# Minibinder mutations against the iron-sulfur cluster insertion protein ErpA

The target is the iron-sulfur cluster insertion protein ErpA from Clostridiaceae.

Target sequence: MDFIKISDLAYDEFKKFLTENKITYPAIRIYLEGMSCHGPCFNISADSKTENDLIQRVKDIDFIVNKDLFIQFSGFIFLCGSENGLGGFTIEPVFKPDIPSNCGSCHGCEN

Starting minibinder sequence: SRRLRVPFTFDLERDGEPTDDTELYVAAIAITRRLLAEAARGNRERAYRRAFERAERRIRRELGVRITFRYRFVRN

All structures and binding outcomes below are computer predictions rather than measurements.

## 1. Candidate R33M

Should R33M be made, recognition of the target is predicted to deteriorate sharply. R33, in the binder's first helix, hydrogen-bonds to the target's S74 and to the backbone of I71 and Q72, and lies against F95. With methionine, the binder has no reliable placement on the target. Methionine is long and flexible but lacks arginine's hydrogen-bond donors, which probably explains the loss.

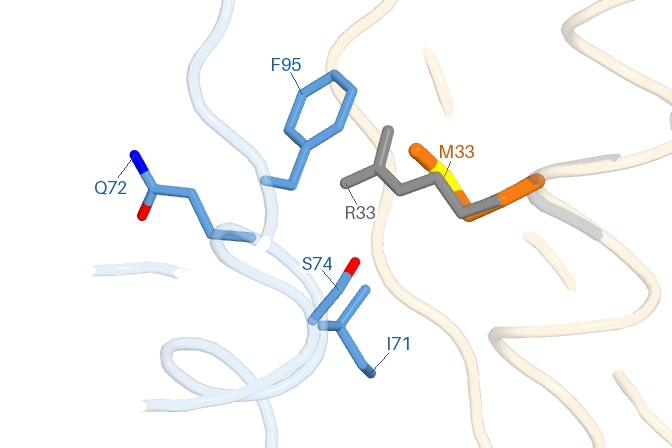
R33M is overlaid on the earlier design's pose, with the old side chain in gray, the new one in orange and target residues I71, Q72, S74 and F95 in blue. In every panel, a dashed line is a polar contact in that particular model; the text follows the consensus of the predictions, so the two can differ.

## 2. Candidate Y25F

Computed for Y25F: much weaker binding to the target. Y25, also in the first helix, rests against the target's L54, K67 and I71, whereas the mutant yields no dependable complex. Phenylalanine keeps the ring and removes only the hydroxyl. That group appears to matter, although it has no identified hydrogen bond to the target that would explain why.

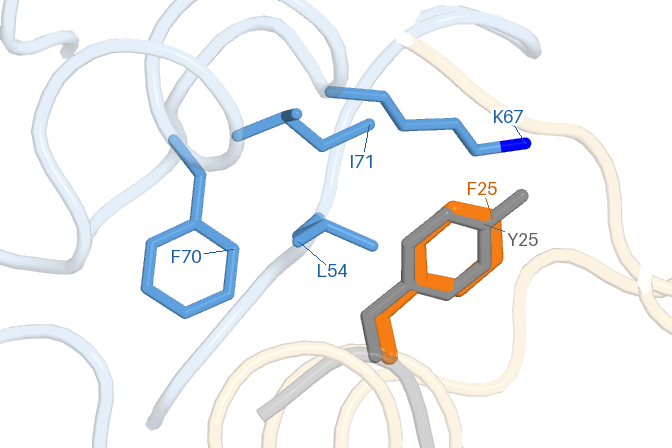
Y25F is shown with target residues L54, K67, F70 and I71.

## 3. Candidate A30S

In our computational screen, A30S is predicted to weaken binding. Neither alanine nor serine at this first-helix position touches the target consistently, so the contacts do not explain the result. Serine is less favorable in helices and might unsettle the segment carrying the binder's I29 and R33.

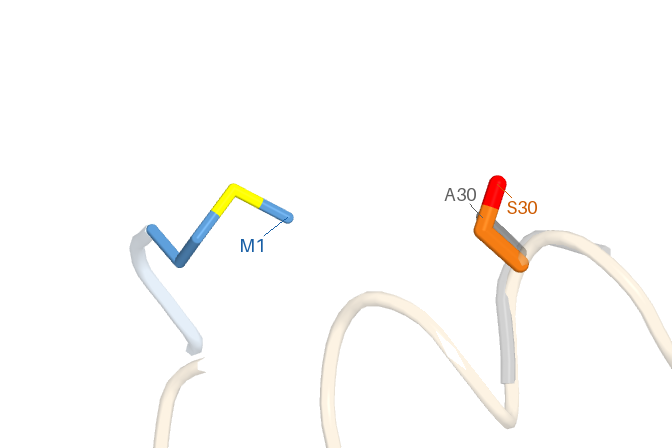
A30S is shown with target residue M1.

## 4. Candidate R33F

Predicted binding with R33F worsens greatly. An aromatic ring could in principle pack against the target's F95, but it cannot reproduce arginine's hydrogen bonds to I71, Q72 and S74. No convincing bound arrangement emerges, suggesting that nonpolar bulk is insufficient here.

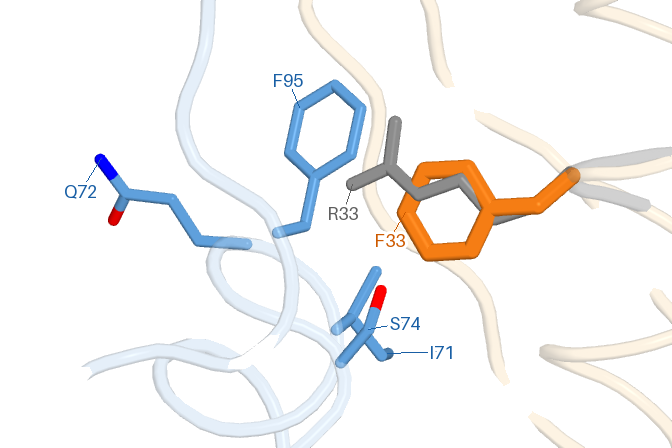
R33F is overlaid on the earlier design's pose beside target residues I71, Q72, S74 and F95.

## 5. Candidate R33Y

Should R33Y be made, recognition of the target is expected to fall steeply. Tyrosine offers a hydroxyl, yet the complex is again uncertain. One donor on a rigid ring is probably a poor substitute for arginine's flexible chain and branched tip, which reach the target's S74 and nearby backbone together.

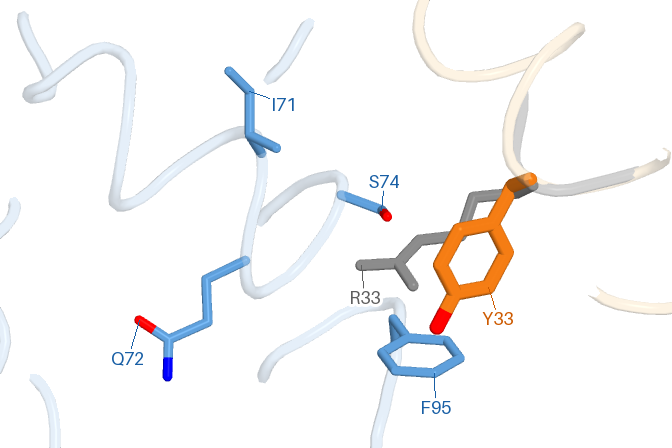
R33Y is overlaid on the earlier design's pose beside target residues I71, Q72, S74 and F95.

## 6. Candidate I29E

Computed for I29E: far weaker binding to the target. I29, one helical turn before R33, packs against the target's F70 and I71. With glutamate, the binder cannot be positioned with confidence. A likely cause is the cost of burying a longer, negatively charged side chain against these nonpolar residues.

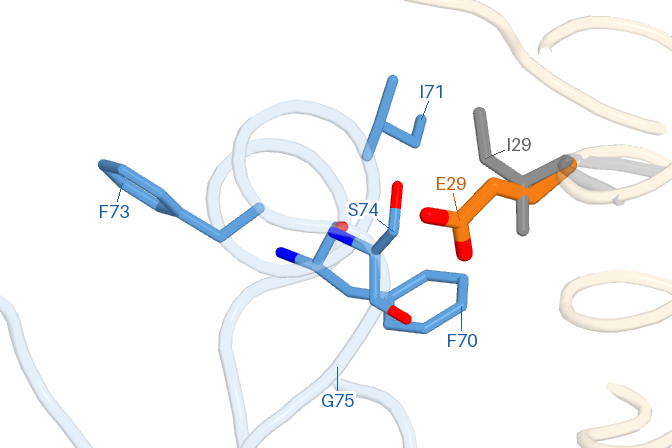
I29E is overlaid on the earlier design's pose beside target residues F70, I71, F73, S74 and G75.

## 7. Candidate R33Q

In our computational screen, R33Q is predicted to weaken binding greatly. Glutamine can donate hydrogen bonds, but it is shorter than arginine and uncharged, and it gives no reliable complex. Polarity alone seems inadequate to span the target's I71, Q72 and S74 while also meeting F95.

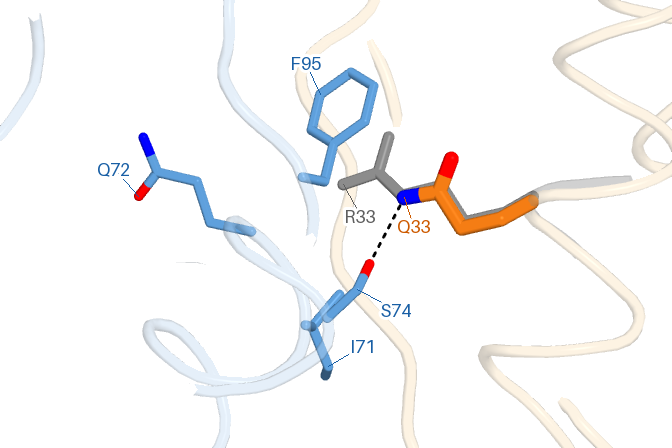
R33Q is shown with target residues I71, Q72, S74 and F95.

## 8. Candidate F8Y

Modelled binding with F8Y worsens sharply. F8, in the binder's first strand, lies against the target's I71, and with tyrosine the binding arrangement becomes uncertain. The added hydroxyl may crowd this nonpolar contact or be buried without a partner.

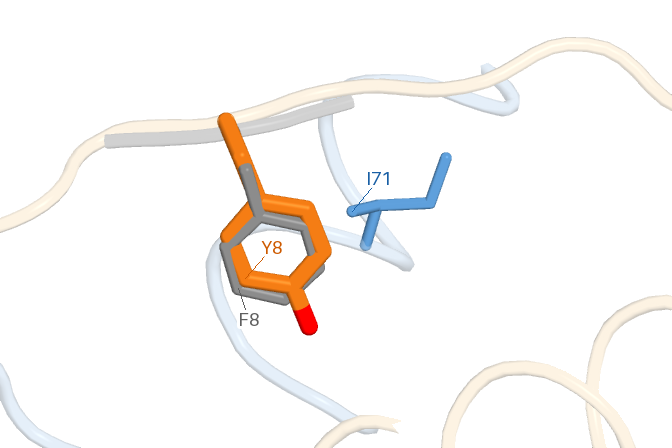
F8Y is shown with target residue I71.

## 9. Candidate R3K

Should R3K be made, recognition of the target is predicted to improve. R3, in a loop near the binder's N-terminus, only grazes the target's D98, and K3 makes no persistent contact in this candidate. Lysine keeps the positive charge with a smaller tip, but the contacts leave the gain unexplained. R3K is carried forward in the best design so far.

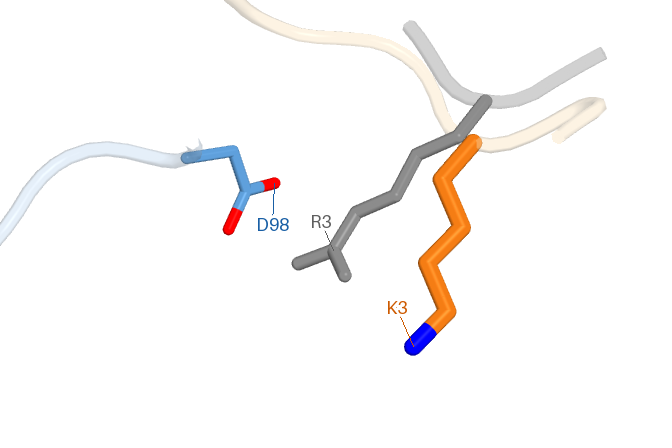
R3K is shown with target residue D98.

## 10. Candidate Y25Q

Computed for Y25Q: much weaker binding than with the best design so far. Glutamine retains a polar end but gives up the broad ring that covers the target's L54, K67 and I71, and no trustworthy complex results. Together with Y25F, this suggests that the position needs both ring and hydroxyl.

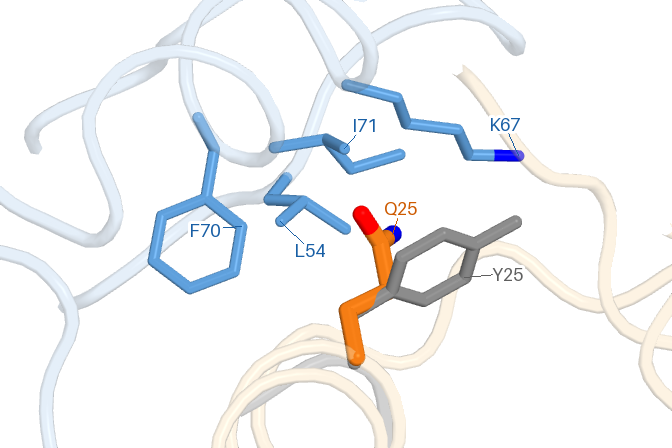
Y25Q is overlaid on the earlier design's pose beside target residues L54, K67, F70 and I71.

## 11. Candidate R33Q

In our computational screen, R33Q, now added to the design carrying K3, is predicted to weaken binding severely. Arginine's contacts with the target's I71, Q72, S74 and F95 again give way to an uncertain placement. The benefit of K3 evidently does not offset their loss.

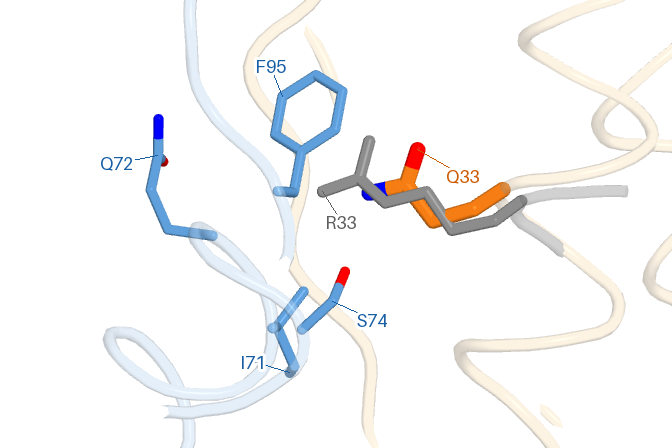
R33Q is shown with target residues I71, Q72, S74 and F95.

## 12. Candidate I29L

Predicted binding with I29L worsens greatly. Leucine matches isoleucine in size and nonpolar character, yet the packing against the target's F70 and I71 is replaced by a poorly defined complex. Leucine branches one carbon farther from the backbone, so the site may be sensitive to shape. Hydrophobicity alone is not enough.

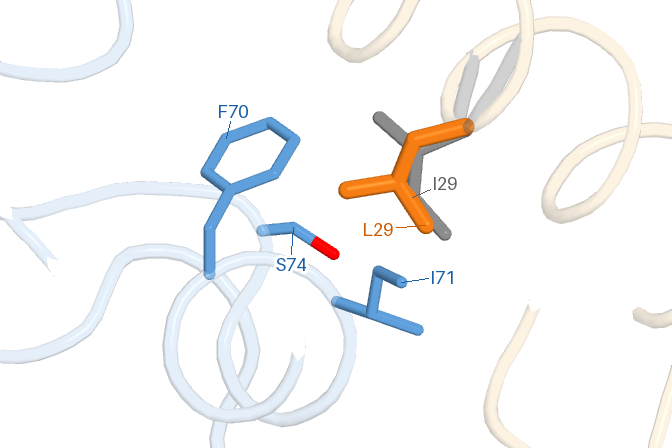
I29L is overlaid on the earlier design's pose beside target residues F70, I71 and S74.

## 13. Candidate D20T

Should D20T be made, recognition of the target is expected to improve. D20, in the loop before the binder's first helix, forms a salt bridge with the target's K49. Neutral threonine gives this up and only brushes K49, E51, N52, D53, L54 and K67. Removing a negative charge near the acidic E51 and D53 may help.

Elsewhere, the target's K67 gains a hydrogen bond with the backbone of the binder's F10 and a salt bridge with D11, though it also comes close to the binder's like-charged R70. These new attractions may outweigh both that repulsion and the lost salt bridge. D20T joins R3K in the best design so far.

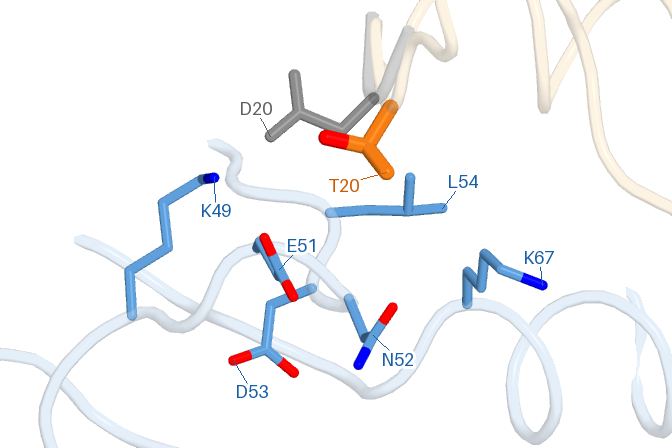
D20T is shown with target residues K49, E51, N52, D53, L54 and K67.

## 14. Candidate Y25D

Computed for Y25D: far weaker binding to the target. In the best design so far, Y25 packs against the target's L54, K67, F70 and I71. Aspartate might be expected to attract K67, but no dependable complex forms. It is probably too short to fill the space, and its charge is ill suited to the nonpolar neighbors.

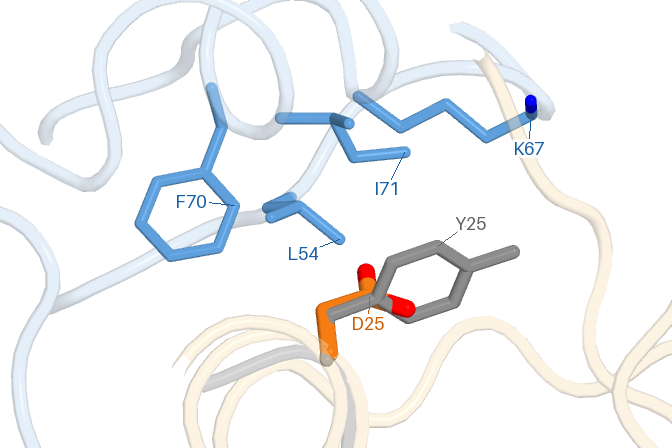
Y25D is overlaid on the earlier design's pose beside target residues L54, K67, F70 and I71.

## 15. Candidate Y25N

In our computational screen, Y25N is predicted to weaken binding markedly. Asparagine resembles aspartate without the charge, and it too leaves the binder without a clear placement. Charge is therefore unlikely to be the whole problem, since neither small residue can cover the target's L54, K67, F70 and I71 as tyrosine does.

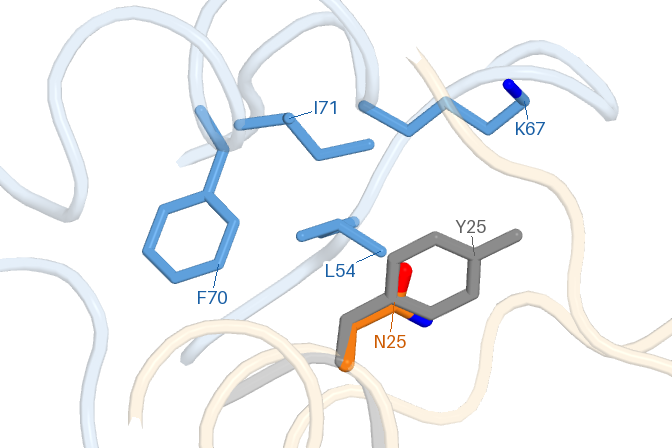
Y25N is overlaid on the earlier design's pose beside target residues L54, K67, F70 and I71.

## 16. Candidate I29N

Modelled binding with I29N improves. In the best design so far, I29 packs against the target's F70, I71 and S74. Asparagine loses the I71 contact, keeps F70 and forms a hydrogen bond with S74. A compact, neutral amide seems to suit this boundary between nonpolar and polar surface, offering a bond that leucine cannot make, without glutamate's charge or length. Those two residues were tested before D20T, however, so the comparison is imperfect. I29N is retained.

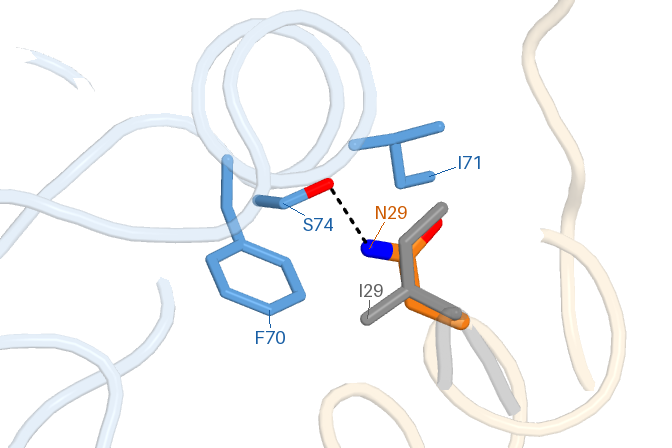
I29N is shown with target residues F70, I71 and S74.

## The best design and what the target favors

The best design overall is R3K+D20T+I29N. It is predicted to bind far better than the starting design, with a confidently modelled interface.

Final sequence: SRKLRVPFTFDLERDGEPTTDTELYVAANAITRRLLAEAARGNRERAYRRAFERAERRIRRELGVRITFRYRFVRN

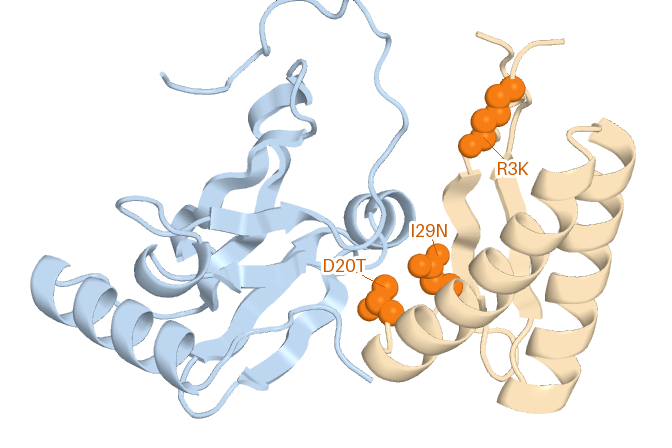
The final complex is shown with the target in pale blue, the binder in pale orange and the side chains that differ from the start as orange spheres.

The predictions favor a binder that covers the nonpolar patch around the target's F70 and I71 and makes hydrogen bonds along its edge. On the binder's first helix, they favor arginine at 33 to reach the target's S74, F95 and the backbone of I71 and Q72, and tyrosine at 25 against L54, K67 and I71. Every replacement tried at either position is predicted to bind far worse. Position 29 does best with a small, neutral amide that meets both F70 and S74. On the first strand, phenylalanine is preferred to tyrosine at 8, where it joins F10 against the target's I71.

At the periphery, the predictions favor threonine over aspartate at binder position 20, and lysine at 3, which in the final complex forms a salt bridge with the target's D98. Other binder contacts are present but were not mutated. T9 hydrogen-bonds to the target's D68, D11 pairs with K67, and T22 packs against F3 and hydrogen-bonds to the I55 backbone. E23 touches M1, and V26 touches M1 and F70. The binder's R70 remains near the target's K67, a possible source of repulsion.

The predictions argue against glutamate or leucine at 29, serine at 30, and assuming that a conservative mutation is safe in the core of this interface, where adding a hydroxyl at 8 or removing one at 25 is enough to lose a well-defined complex.